# Antibody Fv mutations against an Acidimicrobiia head decoration protein

The surface in question belongs to a head decoration protein from an Acidimicrobiia bacterium, and the sequence used may be just one domain of it. The patch is mostly beta strand with a few loop residues, and it mixes hydrophobic, polar and charged side chains. All structures and outcomes here are computed predictions, and none comes from an experiment.

Target: MGQQIEISSVVTLDSIALFETDRSITGQDGIGYDAAPEDSTTPPADLAVRLFDAVPGLERVYVASNQVTAKRATDWDEDSLATAKSVISGLFVHYVAN

Starting Fv: VH: EVQLVQSGAEVKKPGASVKVSCKASGYDFKDYEIYWVRQAPGQGLEWIGEIMPSSGRTNFNEKFKSRATLTVDTSTSTAYLELSSLRSEDTAVYYCARDIFMSYWGQGTLVTVSS VL: DIQMTQSPSSLSASVGDRVTITCKASQNIIKLLAWFQQKPGKAPKGLIYSASNLYSGVPSRFSGSGSGTDFTLTISSLQPEDFATYYCQQGFIPPWTFGQGTKVEIK

Modelled complex:
């Protein structure tokens, strides 16, 4: 069973949220998704698929190192933040368990 | 290593179109967005748009949306920018870049539009 | 659109000097800011993403700081190869906009 990612901070401003994690998801590279990618074989692609599936109104996800930036069509609220945190925290548990 | 190699300089008349290519190597081309940015002589940088090679989805600066076309050919790992209805103010170096914070850049393609 | 304003527009410094360049966003961008280096006749090169994270291969004399609207790029001990123009860029909302640049000249 893979280790859960811990989210060390969340900063929100209107429709944009920045999640910082306790470990790198992409190494040094940064990658953006404006829709769920068709291929989810890499950790950032898998994360994007899960976030677009779970978070209503998600428009963009950017992943760089230990940072996940997500833009919604509407402002982030407590429920949508909780959903996104759960998806991010569970990424490597699900990915590694395969 | 990641490399983005662009096509050569172009000279165009006003009203024409130009198509700039950007061939990627050193990574899985489908996995990362390609961004297009331009720089007019002596000026700063201006984002034109981006394309995700795996899906072909695009996002554009509204300023260019009616005149810019972004495409990819995944079989050759090549991205293309086409800009139509050229004007003199479109004279610039056009760059392709990878990643949302544009960590890797092509060498640039000078497009000169003159009457 | 978010305007990015850099200062100074140019500066001259000696090898070994500490150089500070600032970038101000017209609205809060959290820390979604990148810094680029561009040498004459060359493409820009990424230095820093998300305000303070160095890309691999970037010398540790480069550092970035700030959040909200005010950001700083620092070169702790200027080297001859650091002669270039530096740009900031916001990654908060499209259009992705850049600062006007800061030219660093070696005395």
């Amino acid at each position: 069973m893979g280790q859960q990612i811990e989210i060390s901070s969340v900063v929100t401003l209107d429709s944009i949220a920045l999640f910082e994690t306790d470990r790198s998801i992409t190494g040094q590279d940064g990658i953006g998704y404006d829709a769920a990618p068709e291929d989810s074989t890499t950790p950032p692609a898998d994360l994007a698929v899960r976030l677009f599936d779970a978070v209503p109104g998600l428009e963009r996800v950017y992943v760089a190192s230990n940072q996940v930036t997500a833009k919604r069509a509407t402002d982030w609220d407590e429920d949508s933040l909780a959903t996104a945190k759960s998806v991010i925290s569970g990424l490597f548990v699900h990915y590694v368990a395969n | 290593e990641v490399q983005l190699v662009q096509s050569g300089a172009e000279v165009k008349k006003p009203g024409a179109s130009v198509k700039v290519s950007c061939k990627a190597s050193g990574y899985d081309f489908k996995d990362y967005e390609i961004y297009w940015v331009r720089q007019a002589p002596g000026q700063g940088l201006e984002w034109i748009g981006e394309i995700m090679p795996s899906s072909g989805r695009t996002n554009f600066n509204e300023k260019f949306k009616s005149r810019a076309t972004l495409t990819v050919d995944t079989s050759t790992s090549t991205a293309y920018l086409e800009l139509s209805s050229l004007r003199s103010e479109d004279t610039a170096v056009y760059y392709c870049a990878r990643d949302i914070f544009m960590s890797y850049w092509g060498q640039g393609t000078l497009v000169t539009v003159s009457s | 659109d978010i305007q990015m304003t850099q200062s100074p527009s140019s500066l001259s410094a000696s090898v070994g000097d500490r150089v500070t360049i600032t970038c101000k966003a017209s609205q809060n961008i959290i820390k979604l800011l990148a810094w680029f280096q561009q040498k004459p006749g060359k493409a820009p090169k990424g230095l820093i993403y998300s305000a303070s994270n160095l890309y691999s291969g970037v010398p540790s004399r480069f550092s970035g700081s700030g959040s909200g609207t005010d950001f700083t790029l620092t070169i702790s001990s200027l080297q001859p190869e650091d002669f270039a123009t530096y740009y900031c860029q916001q990654g908060f909302i499209p259009p992705w906009t850049f600062g006007q640049g800061t030219k660093v000249e070696i005395k």

Binder residues are marked HC (heavy chain) or LC (light chain), and unmarked residues are the target's. Numbering is sequential along each chain. Each variant is built on the running best and compared with it.

## The CDR2 loops

HC M52F/LC L54I changes one residue in each CDR2. The starting Fv has no reliable pose, so neither old side chain has known contacts. Predicted binding is stronger, and this becomes the running best. HC Phe52 lies against Asp34 and Arg60, while LC Ile54 only grazes Gln28. A rigid ring plausibly fits here better than flexible methionine, though the two mutations can't be separated.

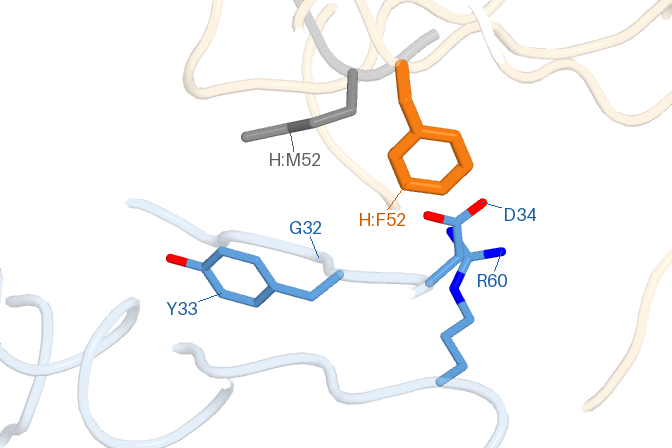
HC M52F near Gly32, Tyr33, Asp34 and Arg60, with the old side chain gray, the new one orange and target residues blue. These views use one predicted model apiece and draw its polar contacts as dashes; the discussion ignores those that don't recur across predictions.

HC F52Y/LC S56M adds a hydroxyl to that ring and replaces a serine that touches Gln28 and hydrogen-bonds to it through the backbone. The variant is expected to be a much weaker binder, and it has no dependable pose. Either the hydroxyl or the longer methionine could be crowding the interface.

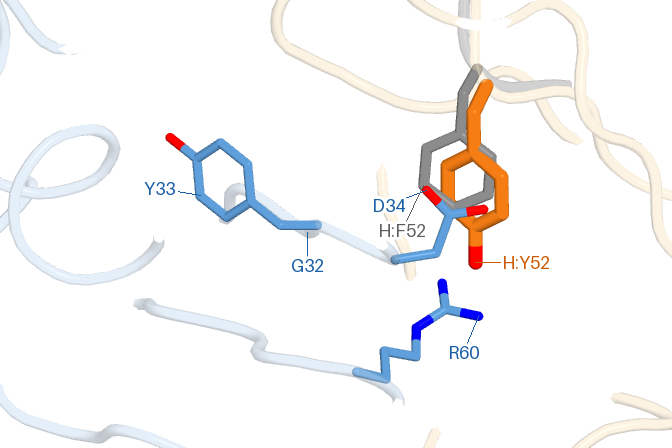
HC F52Y laid onto the earlier design's pose, with Gly32, Tyr33, Asp34 and Arg60.

HC K30H/F52Y pairs the same tyrosine with a change at a CDR1 lysine that makes no consistent target contact. Predicted binding is far weaker, again with an uncertain placement. Suspicion falls on the shared tyrosine, whose hydroxyl may lack room or a partner.

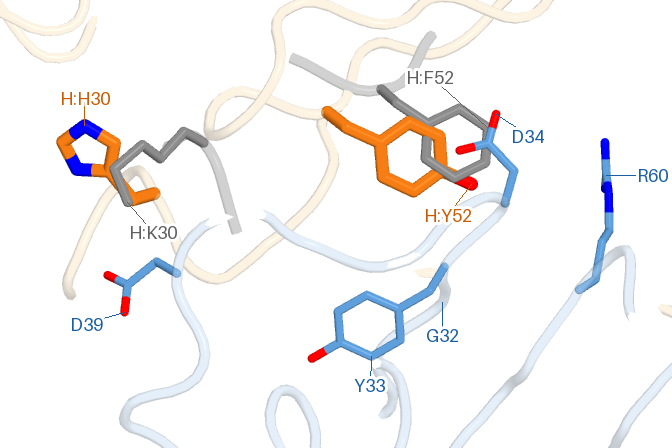
HC K30H/F52Y with Gly32, Tyr33, Asp34, Asp39 and Arg60.

LC N53R replaces an asparagine that brushes Asn66 and Gln67. Expected affinity is about the same, so the running best stays. The arginine forms a salt bridge with Glu20 and a hydrogen bond to Asn66, and LC Lys31 gains contact with Leu18. The cost of desolvating and ordering a long charged side chain may cancel these gains.

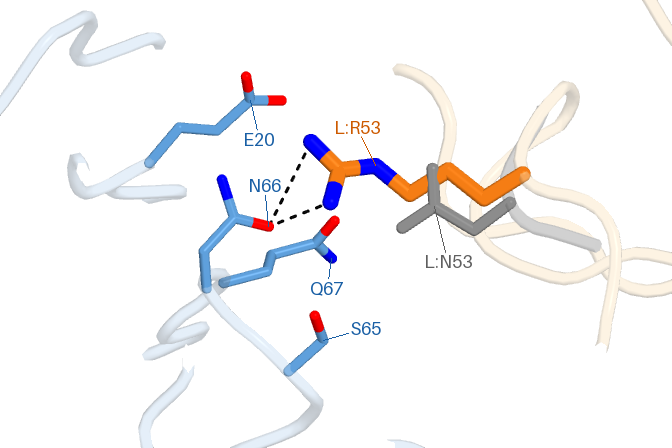
LC N53R beside Glu20, Ser65, Asn66 and Gln67.

## HC CDR3 and the CDR1 loops

HC F52S/F101W shrinks the residue against Asp34 and Arg60 and enlarges the CDR3 ring that rests on Tyr62. The pair is expected to reduce affinity sharply, and no clear pose emerges. Serine probably gives up packing, and tryptophan may be too bulky.

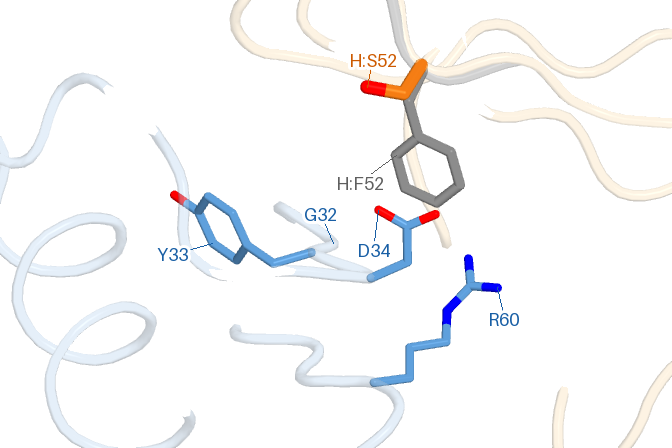
HC F52S superimposed on the earlier design's pose, with Gly32, Tyr33, Asp34 and Arg60.

HC Y32H/F101Q alters a tyrosine lying against Gly30 and Ile31, along with that same ring on Tyr62. Predicted binding hardly moves, and neither mutation is kept. HC His32 still touches Ile31, HC Gln101 still reaches Tyr62, and LC Lys31 picks up Leu18. Position 101 apparently need not be aromatic, at least alongside this histidine.

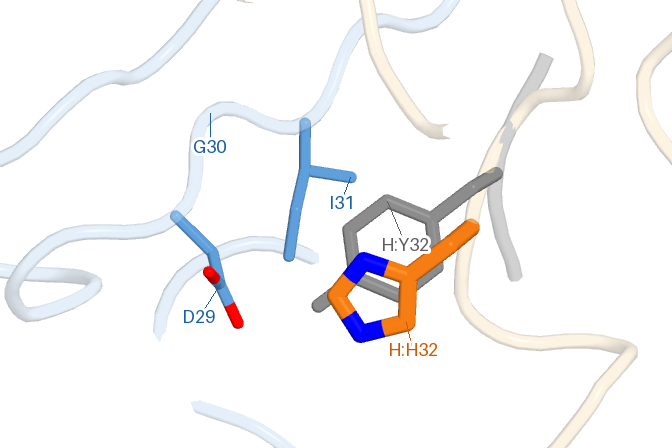
HC Y32H next to Asp29, Gly30 and Ile31.

HC Y32H/LC K31P combines the histidine with replacement of a lysine that forms a salt bridge with Glu20. This is expected to be a comparable binder, leaving the running best in place. HC His32 touches Ile31 and hydrogen-bonds to the Gly30 backbone, while LC Pro31 and LC Leu32 settle against Leu18. These contacts may make up for the missing salt bridge.

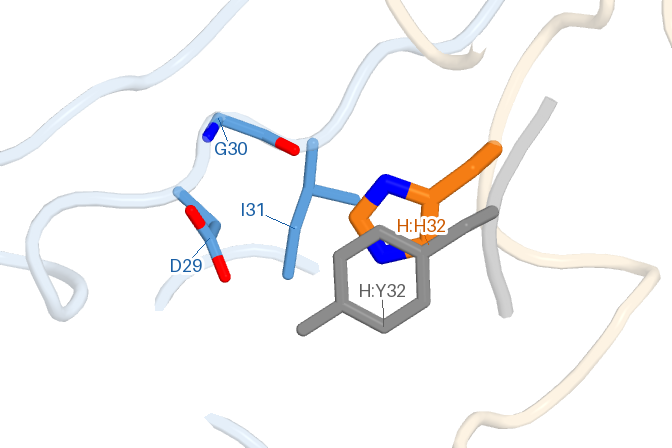
HC Y32H with Asp29, Gly30 and Ile31.

LC K31E/Y55I reverses the charge facing Glu20 and swaps out a CDR2 tyrosine that skims Gln28. Predicted binding is much weaker, with no settled pose. Since proline is tolerated at LC position 31 in the previous variant, repulsion from Glu20 is a likelier explanation than the lost bridge alone. The isoleucine may contribute too.

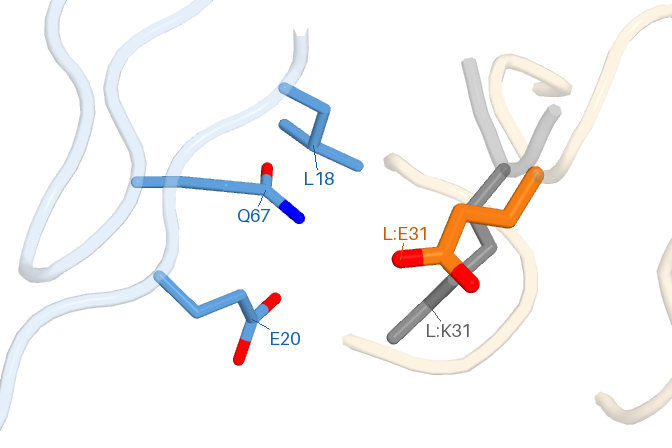
LC K31E near Leu18, Glu20 and Gln67.

## The surface around Arg60, Tyr62 and Asp29

HC E33P removes a CDR1 glutamate that pairs with Arg60. This single mutation is expected to reduce affinity greatly, and the Fv can't be placed reliably. Proline erases the charge, but it also removes a backbone NH and restricts the chain, so a distorted CDR1 may matter as much as the lost pairing, or more.

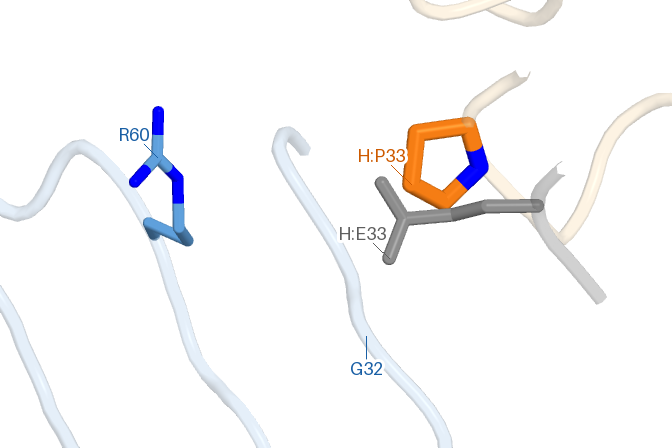
HC E33P with Gly32 and Arg60.

HC R98H/LC L32M changes the CDR3 arginine that forms a salt bridge with Asp29 and the CDR1 leucine that sits on Thr69. The result is expected to be a far weaker binder, without a trustworthy pose. Histidine is shorter and mostly neutral, making it a poor substitute in that bridge, although the methionine could share responsibility.

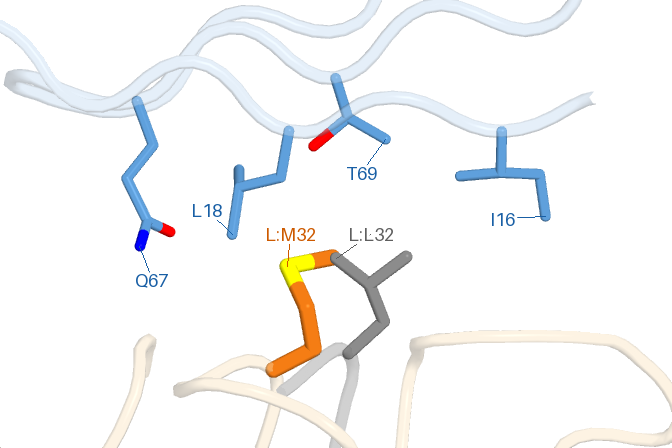
LC L32M among Ile16, Leu18, Gln67 and Thr69.

HC I100Y puts a ring in place of the CDR3 isoleucine that contacts Tyr62. Predicted affinity is essentially unchanged, and the mutation is not carried forward. The tyrosine keeps that contact and adds a backbone-to-backbone hydrogen bond with Gly30. HC Phe101 gains Ala64 and LC Lys31 gains Leu18, while HC Glu33 trades its Arg60 bridge for a hydrogen bond to the Gly32 backbone. That bridge evidently can be lost when other contacts compensate.

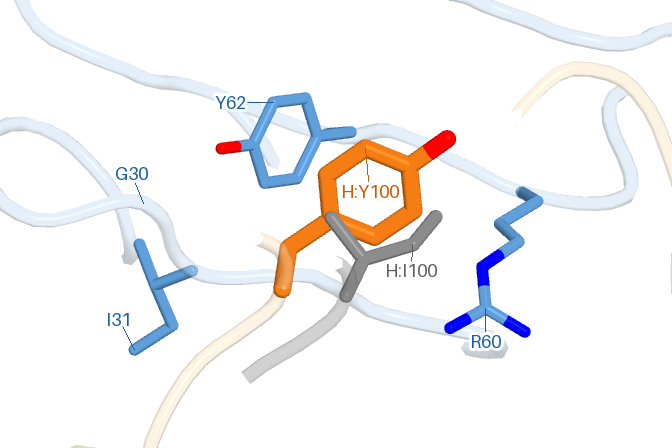
HC I100Y with Gly30, Ile31, Arg60 and Tyr62.

HC F52Y/LC I54T again alters the ring on Asp34 and Arg60, this time with the isoleucine at the edge of Gln28. Predicted binding is far weaker and the pose is unresolved. Tyrosine is never tried alone, but the same result with three different partners points strongly to its hydroxyl.

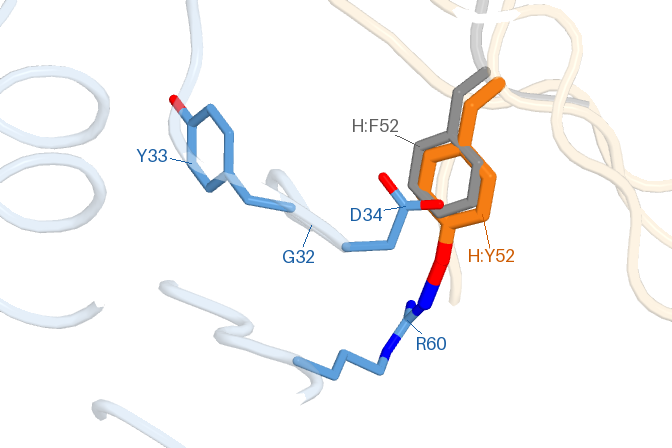
HC F52Y beside Gly32, Tyr33, Asp34 and Arg60.

HC E50Y replaces the other glutamate paired with Arg60, this one in CDR2. It is expected to reduce affinity, and no convincing pose remains. A bulky neutral ring probably serves this arginine less well than a carboxylate does.

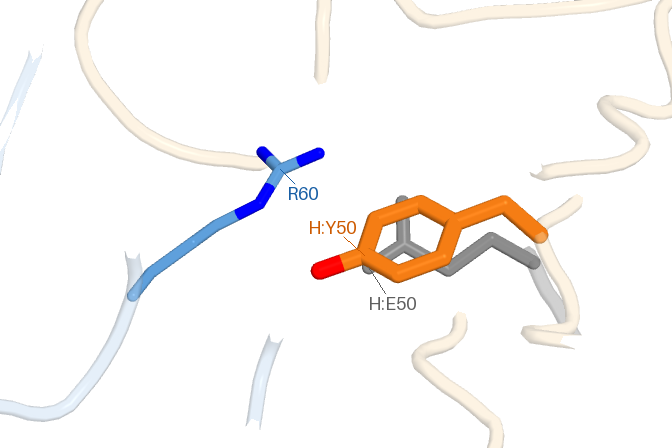
HC E50Y and Arg60.

HC F52I/Y104F puts a branched aliphatic side chain where the ring meets Asp34 and Arg60, and strips the hydroxyl from a CDR3 tyrosine in slight contact with Asp29. This is expected to be a much weaker binder, with its placement uncertain. Hydrophobicity alone may not suffice at HC position 52, though the lost hydroxyl could also count.

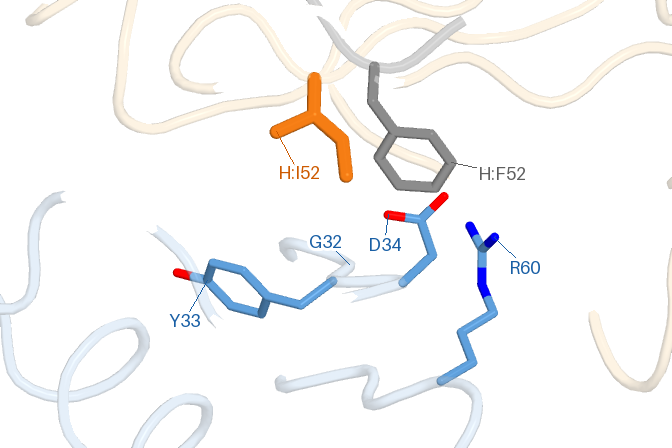
HC F52I with Gly32, Tyr33, Asp34 and Arg60.

## The contacts at Tyr62, Leu13, Asp34 and Gly30

HC I100L/LC N28W moves the branch point of the side chain on Tyr62 and enlarges a CDR1 asparagine that lies against Leu13. Predicted binding is weaker, and there is no firm pose to inspect. Tryptophan is by far the bigger change and may not fit beside Leu13.

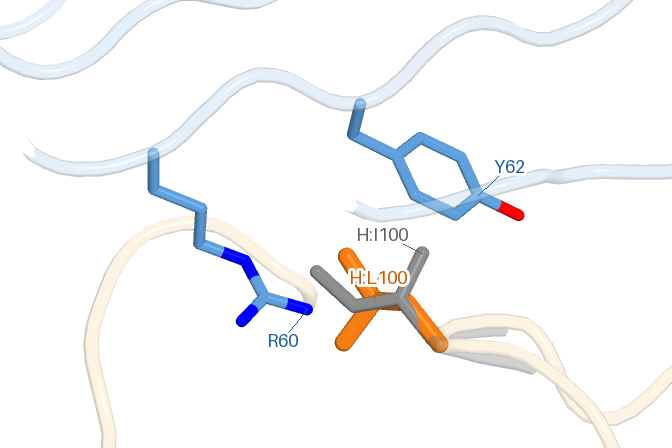
HC I100L near Arg60 and Tyr62.

HC R57N/I100L pairs the same leucine with replacement of a CDR2 arginine that forms a salt bridge with Asp34. Together they are expected to enhance affinity, and both enter the running best. HC Asn57 nestles against Asp34 and hydrogen-bonds to it, and HC Leu100 stays on Tyr62. HC Asp99 gains a hydrogen bond to Tyr62, and LC Lys31 reaches Leu18.

The compact asparagine may fit more closely and place less positive charge near Arg60, but neither mutation is isolated. Leucine's acceptability here does make LC N28W the likelier cause of the previous decline.

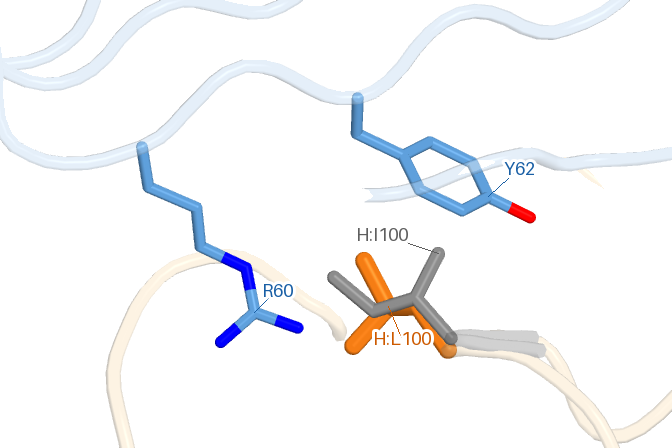
HC I100L with Arg60 and Tyr62.

In the new running best, HC Tyr32 hydrogen-bonds to Asp29 and touches both Asp29 and Ile31, while HC Asp99 touches Gly30 and bonds to Tyr62. HC Y32F/D99Y changes both residues. Predicted binding is much weaker, and a reliable pose is gone. Phenylalanine has no side-chain hydrogen-bonding group, and tyrosine at HC position 99 may be too large for the space between Gly30 and Tyr62.

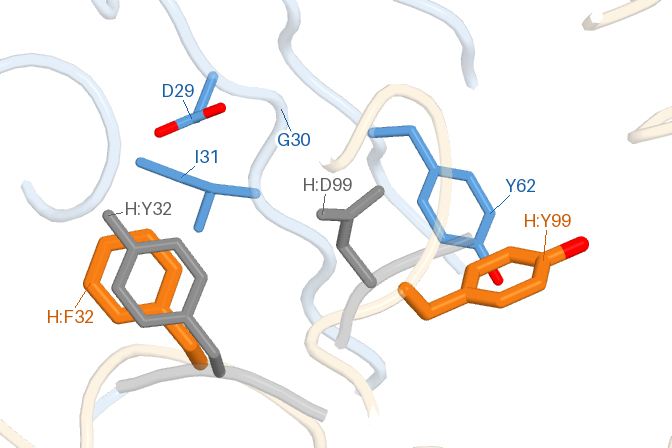
HC Y32F/D99Y with Asp29, Gly30, Ile31 and Tyr62.

HC Y32H, on its own, replaces the tyrosine that contacts Asp29 and Ile31. The variant is expected to be a stronger binder and becomes the running best. Histidine keeps Ile31 and hydrogen-bonds to the Gly30 backbone instead of Asp29. HC Asp99 exchanges its hydrogen bond to Tyr62 for packing, and LC Tyr55 rests more fully on Gln28.

The smaller polar ring probably suits the backbone exposed at this glycine. Its earlier neutral results could reflect either the accompanying mutations or the absence of HC R57N/I100L.

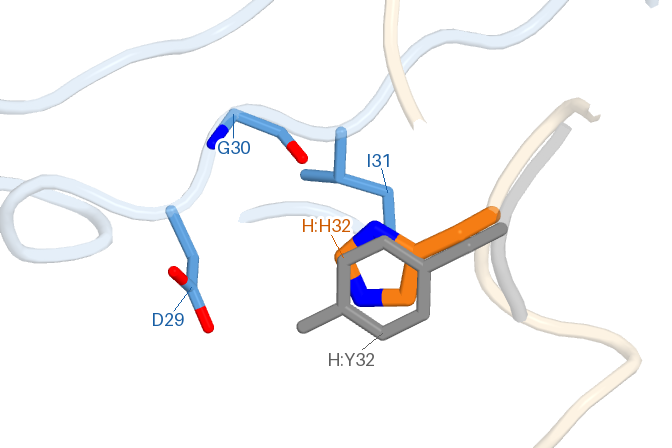
HC Y32H against Asp29, Gly30 and Ile31.

## What this target wants from a binder

The best design overall carries HC Y32H/M52F/R57N/I100L and LC L54I. Its predicted binding is far stronger than that of the start, although confidence in the modelled interface is only moderate.

Final Fv: VH: EVQLVQSGAEVKKPGASVKVSCKASGYDFKDHEIYWVRQAPGQGLEWIGEIFPSSGNTNFNEKFKSRATLTVDTSTSTAYLELSSLRSEDTAVYYCARDLFMSYWGQGTLVTVSS VL: DIQMTQSPSSLSASVGDRVTITCKASQNIIKLLAWFQQKPGKAPKGLIYSASNIYSGVPSRFSGSGSGTDFTLTISSLQPEDFATYYCQQGFIPPWTFGQGTKVEIK

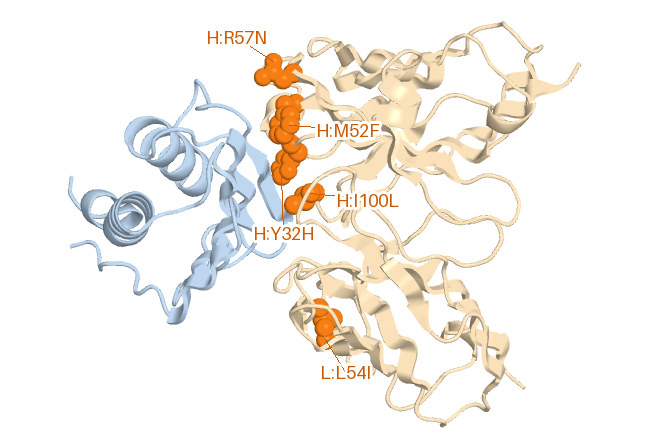
The whole final complex, with the target pale blue, the binder pale orange and side chains that differ from the start as orange spheres.

The predictions favor complementary charges, with HC Glu33 and HC Glu50 at Arg60, and HC Arg98 at Asp29. HC Tyr35 and LC Trp96 help surround Arg60, and HC Tyr104 bonds to Asp29. Along Gly30 to Asp34, they favor histidine at HC position 32, phenylalanine at HC position 52, and small hydrogen-bonding residues such as HC Ser55 and HC Asn57.

Tyr62 is covered by HC Asp99, HC Leu100 and HC Phe101, and the latter two positions allow some variety. On the light chain, LC Asn28, LC Ile30 and LC Phe92 cover the hydrophobic strip of Val11, Leu13 and Ile16. LC Lys31 spans Leu18 and Glu20, while LC Tyr49, LC Tyr55 and LC Ser56 meet Gln28. These are largely modelled contacts whose individual worth is untested.

The clearest things to avoid are proline at HC position 33 and tyrosine at HC position 50. With the caution that paired mutations require, the predictions also disfavor tyrosine, serine or isoleucine at HC position 52, histidine at HC position 98, an acid facing Glu20, and large rings at HC position 99 or LC position 28. An extra salt bridge at Glu20 brings no predicted gain, so close fit appears to matter more than the number of charge pairs.